Substitutions in a minibinder against a nitrite/sulfite reductase ferredoxin-like domain

The target was the nitrite/sulfite reductase ferredoxin-like domain-containing protein from Negativicutes.

Target sequence: MAGAFHFFAHEVGGYMDTKKWTEHFKRDLPVFYEATRKFYRKELEPGKYKGISGGFGCYGERGAESTMLRLRFAGGIIEQRDLQSLITLIEKHKVEMVHYTTCQSLQLHHLTETQVLSLTADPL

Starting binder, 70 residues: PSEAERAQAAFLERFKQAKTPEERDRVRVEMQRYFIARGQHLAMLKAFLAMFRELIAQGKPEEAKRLRLN

This is the structural model for those sequences.
């Protein structure tokens, strides 16, 4: 799927074999979604969630009521089409809080379960 | 238009009127400082995209390739 998937390449170690990384990511996505469901249902403790979700750039926030999704851009460079797509995703899915960091990443804060799923799955 | 949208338009107009790459980069830096100080990070991304597109419209694709968020 085209959603935020494209932006995960750098976070998951995009300097590895791209084909191998893509196959690994596709295999693990169902595991990430199930863990996300359990996190929001309080069926998975935050520490165990981080162990699964961190590879997708997703982290439980304080209070375990929301998550943050971190997207990275090498050197602060983002292709125009990727930036347009990202702005479109943020607005379409009504992301409450966006934070650009000095570590050359974009953080999408205060996400609900529905937002995590839709942001990562939206084909645009 | 919102306060952020008015600021976006004002920075883009200053960017359009800049005469040198150095002047345009100073406008970009000021724009980033303005929006970050106000917690308006989405507005900053939109303003940056508009600046990139303006360089393409002015026929300056090599300068556009060098434009960076800091």
């Amino acid at each position: 799927m085209a959603g935020a998937f494209h932006f995960f390449a750098h976070e998951v170690g995009g300097y590895m074999d791209t084909k191998k990384w893509t196959e690994h990511f596709k295999r693990d996505l169902p595991v990430f979604y199930e863990a996300t469901r359990k996190f929001y249902r309080k069926e998975l403790e935050p520490g165990k969630y981080k162990g699964i979700s961190g590879g997708f750039g997703c982290y439980g926030e304080r209070g375990a009521e929301s998550t943050m999704l971190r997207l990275r851009f090498a050197g602060g460079i983002i292709e125009q089409r990727d930036l347009q797509s990202l702005i479109t995703l943020i607005e379409k899915h009504k992301v409450e809080m966006v934070h650009y960091t000095t570590c050359q990443s974009l953080q999408l804060h205060h996400l609900t379960e529905t937002q995590v799923l839709s942001l990562t799955a939206d084909p645009l | 238009p919102s306060e952020a949208e008015r600021a976006q338009a004002a920075f883009l107009e200053r960017f359009k009127q800049a005469k040198t790459p150095e002047e345009r980069d100073r406008v970009r830096v000021e724009m980033q400082r303005y929006f970050i100080a106000r917690g308006q990070h989405l507005a900053m991304l939109k303003a940056f995209l508009a600046m990139f597109r303006e360089l393409i419209a002015q026929g300056k694709p090599e300068e556009a390739k060098r434009l960076r968020l800091n």

All structures and effects on affinity were computed, and none was confirmed by experiment.

Trial 1. L67F+N70V changed the binder's C-terminal loop, where L67 had no stable contact with the target and N70 only grazed target Y100. Predicted affinity increased over the starting design. F67 formed a backbone-to-backbone hydrogen bond with target I78, and the backbone of V70 bonded to Y100. Since both bonds used the binder's main chain, the new side chains may have helped by positioning the tail, though neither could be credited alone. This variant became the baseline.

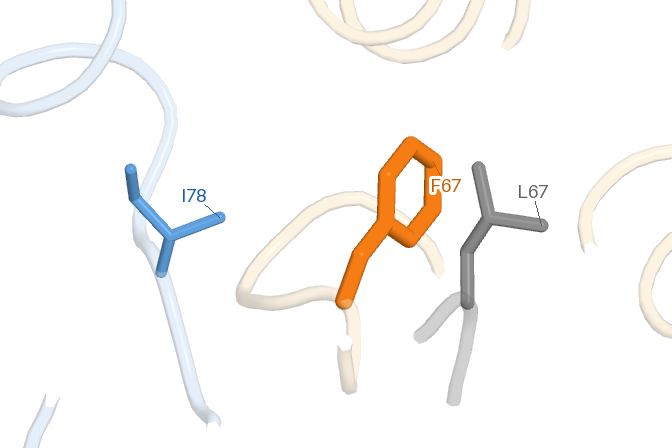
L67F beside target I78, with the old side chain in gray, the new one in orange and the target in blue. Here and below, any dashes link polar atoms that lie close in one sampled model; the discussion ignores those that don't recur across predictions.

Trial 2. K46N altered a lysine in binder helix 3 that lay against target I87 and formed a salt bridge with E91. Predicted affinity was essentially unchanged. The shorter, neutral asparagine hardly reached either residue. The salt bridge therefore seemed to add little, as is common for charge pairs exposed to water. The baseline was kept.

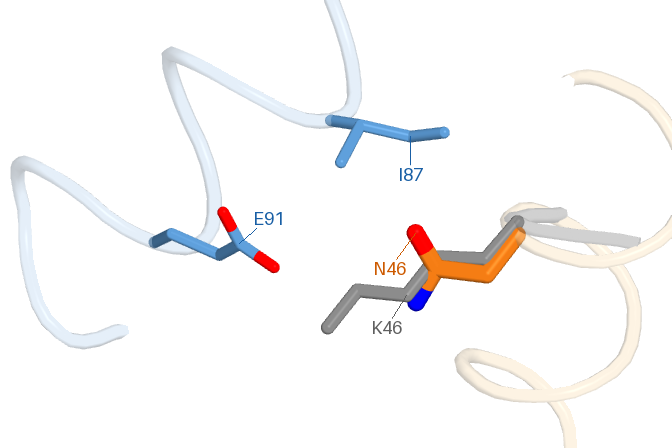
K46N with target I87 and E91.

Trial 3. R66N replaced an arginine in binder helix 4 that rested against target I77 and E79. The result was a decrease in predicted affinity. N66 made no lasting contact, binder F67 lost its backbone bond to I78, and binder F52 lost touch with E79 and L83. Arginine's length, and perhaps its positive charge near E79, may have helped hold this end of the binder against the target loop. R66 was retained.

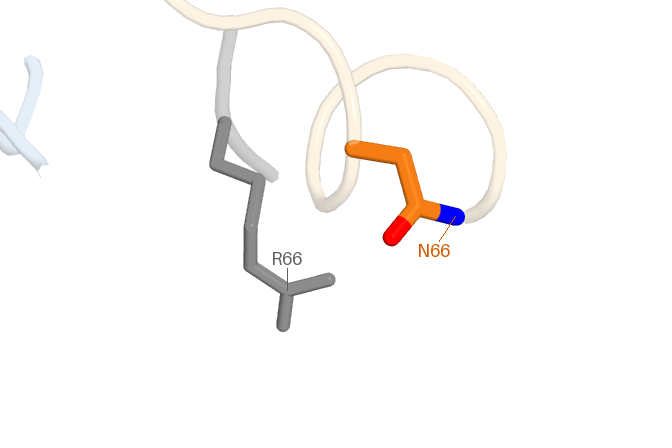
R66N, with the old binder laid onto the new pose and no target residue near enough to be drawn.

Trial 4. L45R+L69A changed two binder leucines. L45, in helix 3, sat against target L83, I87 and L106. L69, in the tail, touched target F73, I78 and Y100 and shared a backbone hydrogen bond with G76. Predicted affinity decreased sharply. The binder could no longer be placed reliably, so no new contacts could be read. A charge in a hydrophobic patch and the loss of most of a nonpolar side chain were both plausible causes. The pair was dropped.

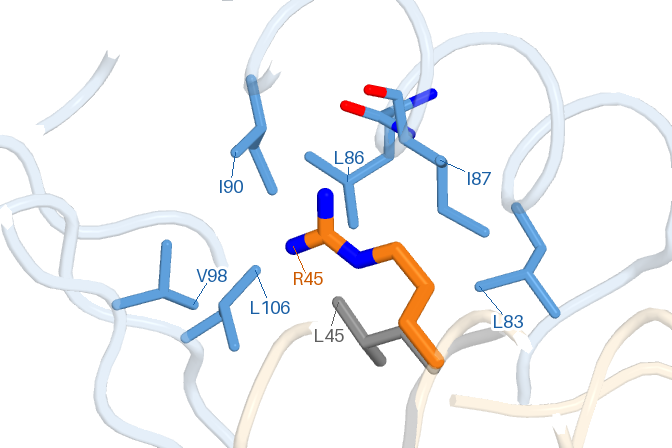
L45R, with the variant laid onto the earlier design's pose, among target L83, L86, I87, I90, V98 and L106.

Trial 5. L49H was made in binder helix 3, where the leucine met L83, Q84 and I87 on a target helix. Predicted affinity decreased. Histidine touched the same residues, but the hydrogen bond from binder R53 to target Q84 disappeared. A flat, polar ring probably fitted this largely nonpolar surface less well than leucine. The baseline stood.

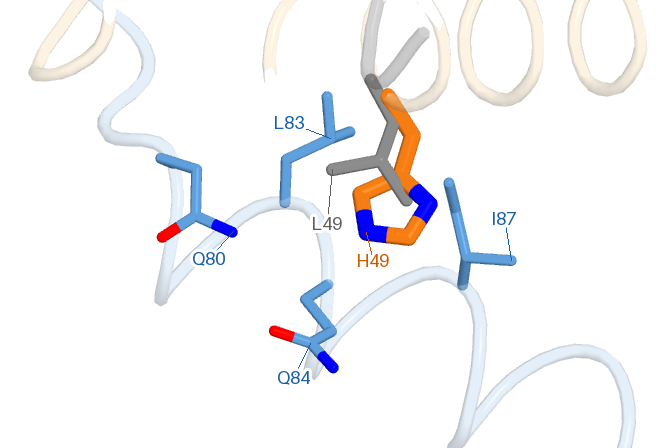
L49H with target Q80, L83, Q84 and I87.

Trial 6. H41N+L49Y changed two positions in binder helix 3. H41 lay along target V98, H99 and Y100, hydrogen bonding to H99 and the Y100 backbone, while L49 contacted L83, Q84 and I87. A large decrease in predicted affinity followed. N41 stayed on that strand but traded the histidine's bonds for one to the V98 backbone. Y49 reached Q80 and bonded to Q84, which lost its bond from binder R53. The new bonds apparently did not compensate, and either substitution could have done the damage. Neither was kept.

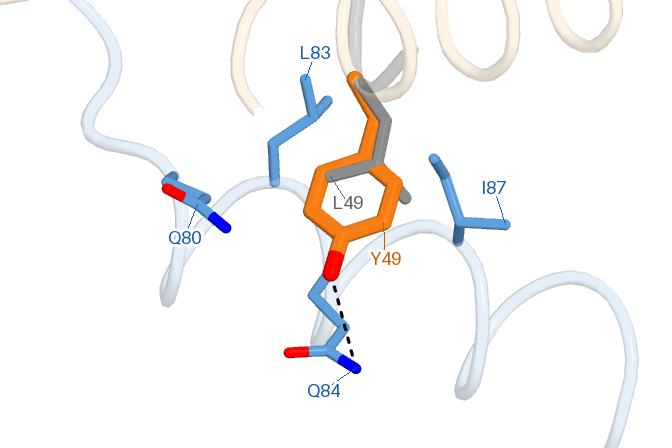
L49Y with target Q80, L83, Q84 and I87.

Trial 7. L49F placed a nonpolar ring at the binder position facing target L83, Q84 and I87. Predicted affinity decreased steeply. F49 touched Q80, L83 and Q84 but not I87. Binder R53 again lost its bond to Q84, and binder F52 lost E79 and L83. Hydrophobicity alone was evidently insufficient, and with H49 and Y49 this suggested that a ring here disturbed the neighboring side chains. L49 stayed.

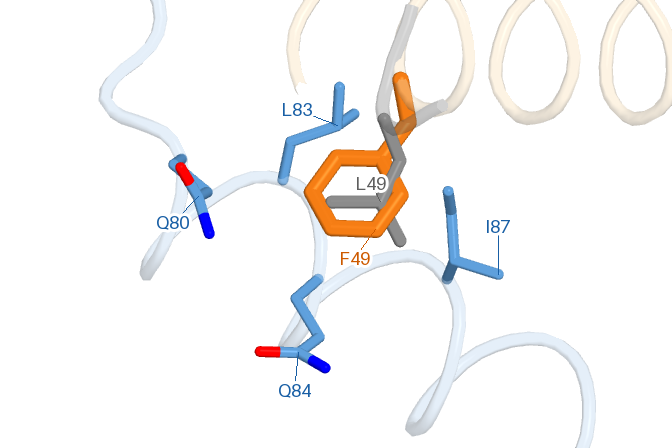
L49F with target Q80, L83, Q84 and I87.

Trial 8. L49V+K65E shortened the binder leucine that contacted target L83, Q84 and I87, and reversed the charge of a helix 4 lysine that brushed E79 and Q80. This pair decreased predicted affinity. V49 kept L83 and Q84 but lost I87, E65 had no consistent contact, and binder F52 came away from E79 and L83. Valine may have been too short, or E65 may have been repelled by target E79. The baseline was unchanged.

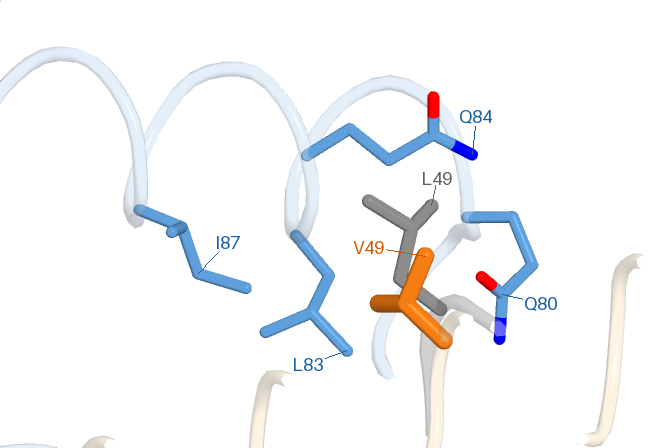
L49V with target Q80, L83, Q84 and I87.

Trial 9. F52M replaced an aromatic residue in binder helix 3 that contacted target E79, Q80 and L83. Predicted affinity increased. M52 touched only Q80, but other contacts formed along the helix: binder L42 with I87, F48 with L83, and L49 with Q80. A slimmer, flexible side chain may have let the two helices settle together. The gain came despite the loss of the F67 backbone bond to target I78 and of contacts from binder H41 to Y100 and R66 to I77. F52M joined L67F+N70V in the baseline.

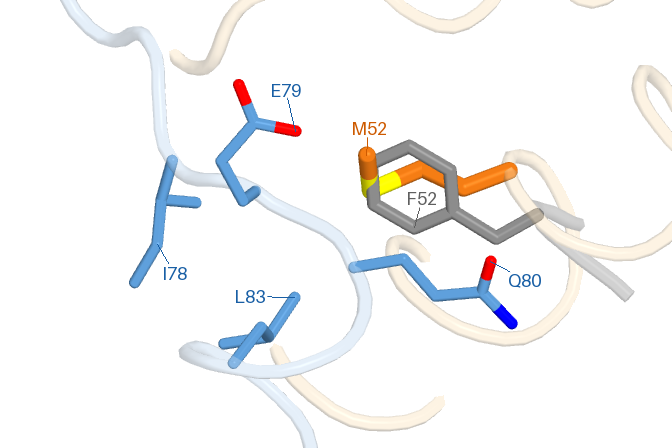
F52M with target I78, E79, Q80 and L83.

Trial 10. I56Y enlarged a residue farther along binder helix 3 that only skimmed target Q80. There was no appreciable change in predicted affinity. Y56 made fuller contact with Q80, and binder R68 gained a hydrogen bond to the backbone of target G75. These additions at the rim were probably too exposed to matter much. The substitution was not carried forward.

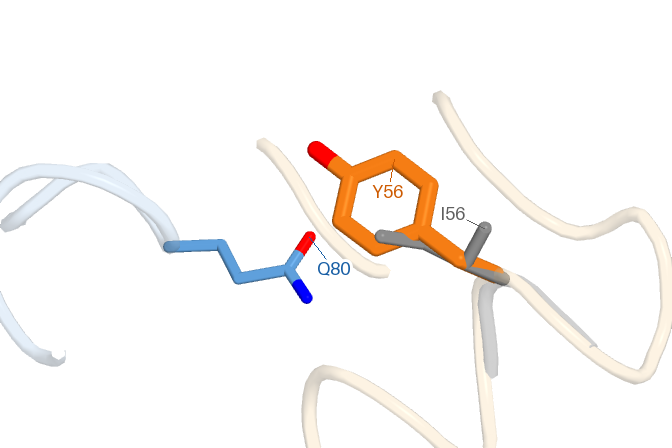
I56Y next to target Q80.

Trial 11. I56V trimmed the same binder isoleucine, with its marginal contact to target Q80. Predicted affinity stayed about level. Valine grazed Q80 just as isoleucine had. With both a larger and a smaller residue tolerated, position 56 appeared to contribute little, and I56 remained.

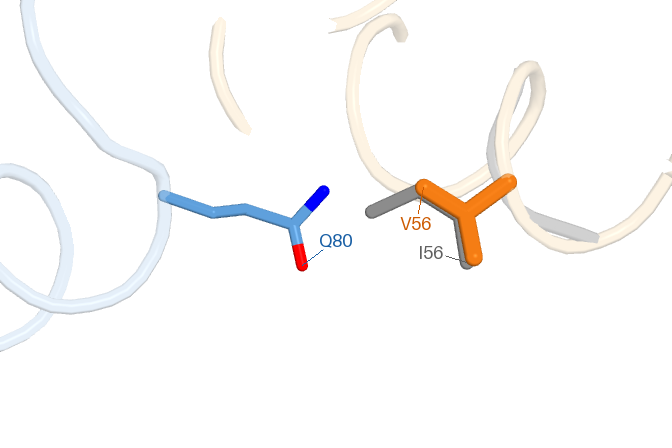
I56V next to target Q80.

Trial 12. L42M+L49I changed two leucines in binder helix 3. L42 touched target I87, I90 and E91, and L49 touched Q80, L83, Q84 and I87. Predicted affinity decreased. M42 kept only I90, while I49 and binder R53 both lost Q80. Binder H41 regained its bond to H99 and its contact with Y100, without offsetting the losses. Both replacements were hydrophobic and close to leucine in size, so shape probably mattered at one or both sites. The baseline kept its leucines.

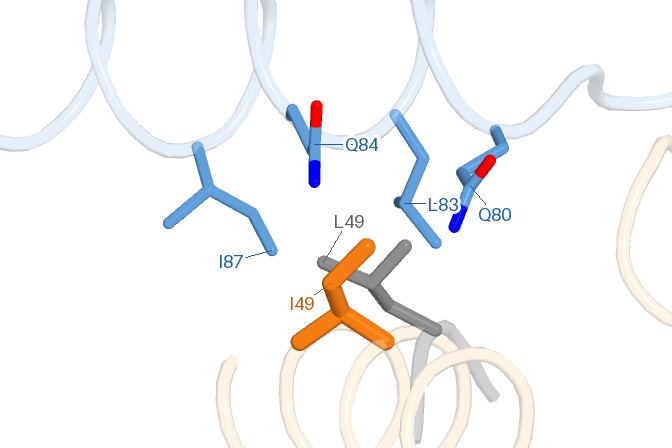
L49I with target Q80, L83, Q84 and I87.

Trial 13. L69Y changed the binder tail leucine that nestled against target F73 and Y100 and shared a backbone bond with G76. Predicted affinity showed a large decrease. Y69 preserved that bond and touched G76 and Y100, but no longer met F73. The bigger, hydroxyl-bearing ring probably could not fit where leucine had, and the backbone bond alone was not enough. L69 was retained.

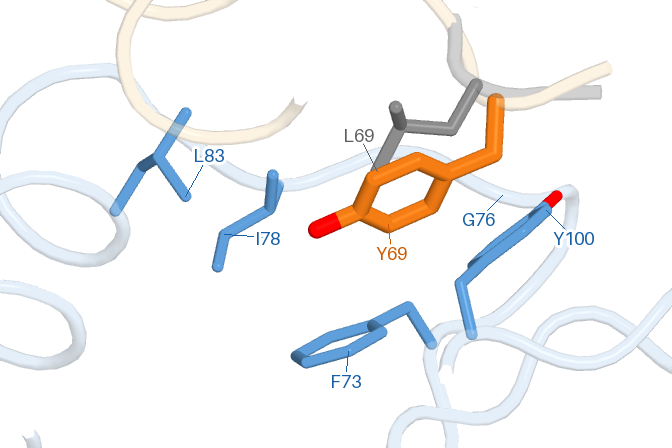
L69Y among target F73, G76, I78, L83 and Y100.

Trial 14. L69E put an acidic side chain in place of the same binder leucine, which contacted target F73 and Y100 and bonded to G76. Predicted affinity decreased greatly. E69 lost these interactions and only brushed G76 and I77. Binder R68 also left G76, and the V70 backbone lost its bond to Y100. Burying a carboxylate is costly, so the glutamate likely stayed out of the nonpolar site and loosened the tail. The variant was set aside.

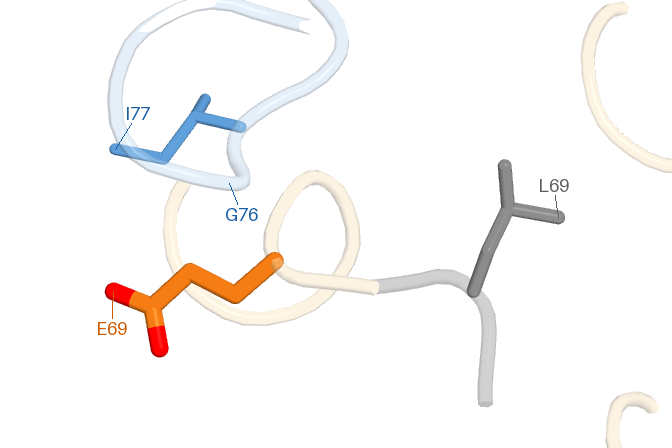
L69E near target G76 and I77, with the old binder laid onto the new pose.

Trial 15. R68K+L69S changed neighbors in the binder tail. R68 lay against target G76 and I77, and L69 held F73 and Y100 along with its backbone bond to G76. The pair decreased predicted affinity. K68 made only glancing contact with G76 and Y100. S69 shifted to Y100 and T102, hydrogen bonding to both, while V70 lost its bond to Y100. The tail seemed to find an alternative polar attachment that did not replace leucine against F73, though R68K may also have contributed. Neither substitution was adopted.

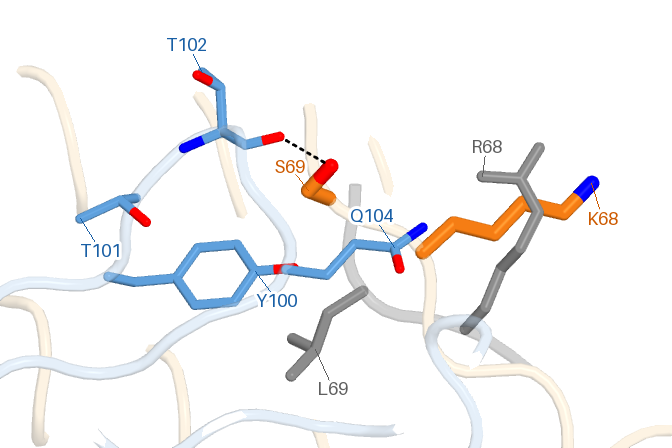
R68K+L69S near target Y100, T101, T102 and Q104, with the old binder laid onto the new pose.

Trial 16. K46Y+F67Y introduced two tyrosines into the binder. K46 touched target I87 and paired with E91, while F67 had only slight contact with G76 and I77. Predicted affinity decreased. Y46 touched I87 and hydrogen bonded to E91, and Y67 met I78 and restored the backbone bond there. However, binder L42 lost I87, L45 exchanged L83 for L86, and L49 lost Q80. The gains at the edges may have come at the cost of the fit of helix 3, with neither tyrosine singled out as the cause. The baseline was kept.

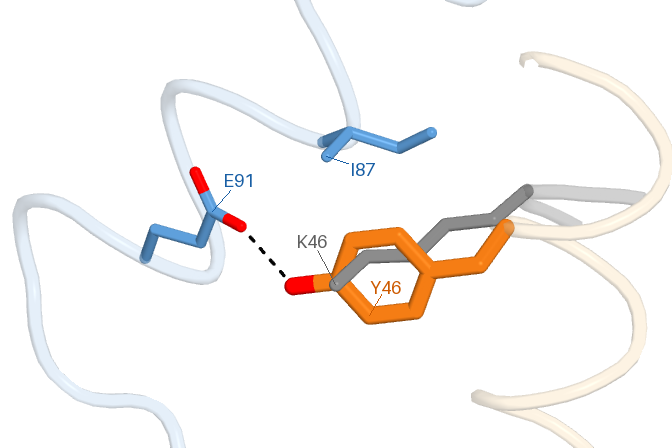
K46Y with target I87 and E91.

Trial 17. M52Y+R68K replaced the binder methionine that touched target Q80 and the tail arginine that touched G76 and I77. Predicted affinity decreased by a wide margin. Y52 still met Q80, and K68 kept only I77. Binder L49 lost I87, R53 lost Q80, and L69 lost F73. A bulky ring at 52 may have unsettled the interface, consistent with the gain from F52M, but R68K was never tested alone and could have shared the responsibility. The pair was dropped.

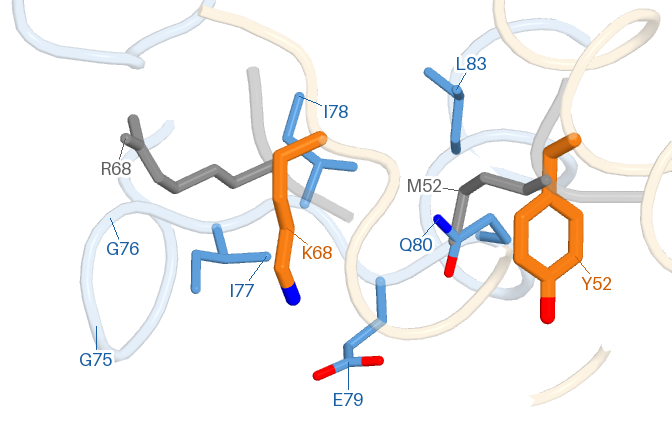
M52Y+R68K with target G75 through Q80 and L83.

The best design was the baseline from trial 9, carrying F52M+L67F+N70V. Its predicted affinity showed a large increase over the start, and its interface was modelled with confidence.

Final binder: PSEAERAQAAFLERFKQAKTPEERDRVRVEMQRYFIARGQHLAMLKAFLAMMRELIAQGKPEEAKRFRLV

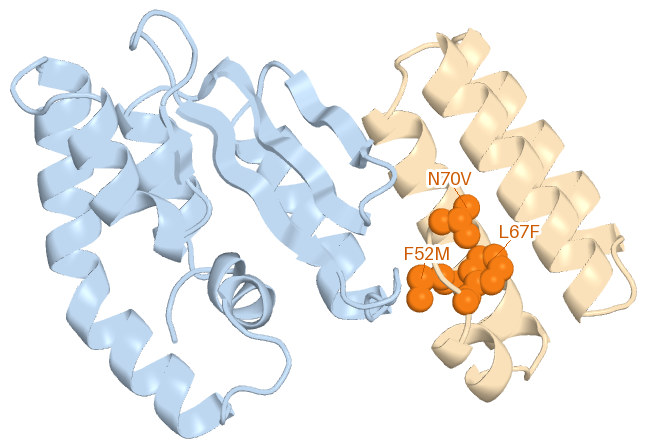
The final complex, with the target in pale blue, the binder in pale orange and the side chains that differ from the start as orange spheres.

The predictions favored a binder that laid a nonpolar helix face along target L83, I87 and I90 and anchored its tail at F73, G76 and Y100. Binder L42, L45, F48 and L49 formed that face. The clearest preferences were for leucine at 49 and 69, where every variant carrying a replacement had lower predicted affinity. At 52, flexible methionine was favored over an aromatic ring. F67 and V70 helped as a pair, with the V70 backbone bond to Y100 persisting in the best design.

Around this core, the modelled complex placed binder H41 and M44 on the target's V98–Y100 strand, R53 in a hydrogen bond with Q84, and R68 against G76 and I77. Arginine was favored over asparagine at 66, whereas position 56 and the K46 salt bridge appeared to matter little. The predictions argued against rings at 49, against bulky or polar residues at 69 and, less directly, against a charge at 45. Extra hydrogen bonds and rim contacts brought no predicted benefit when the leucines lost their fit.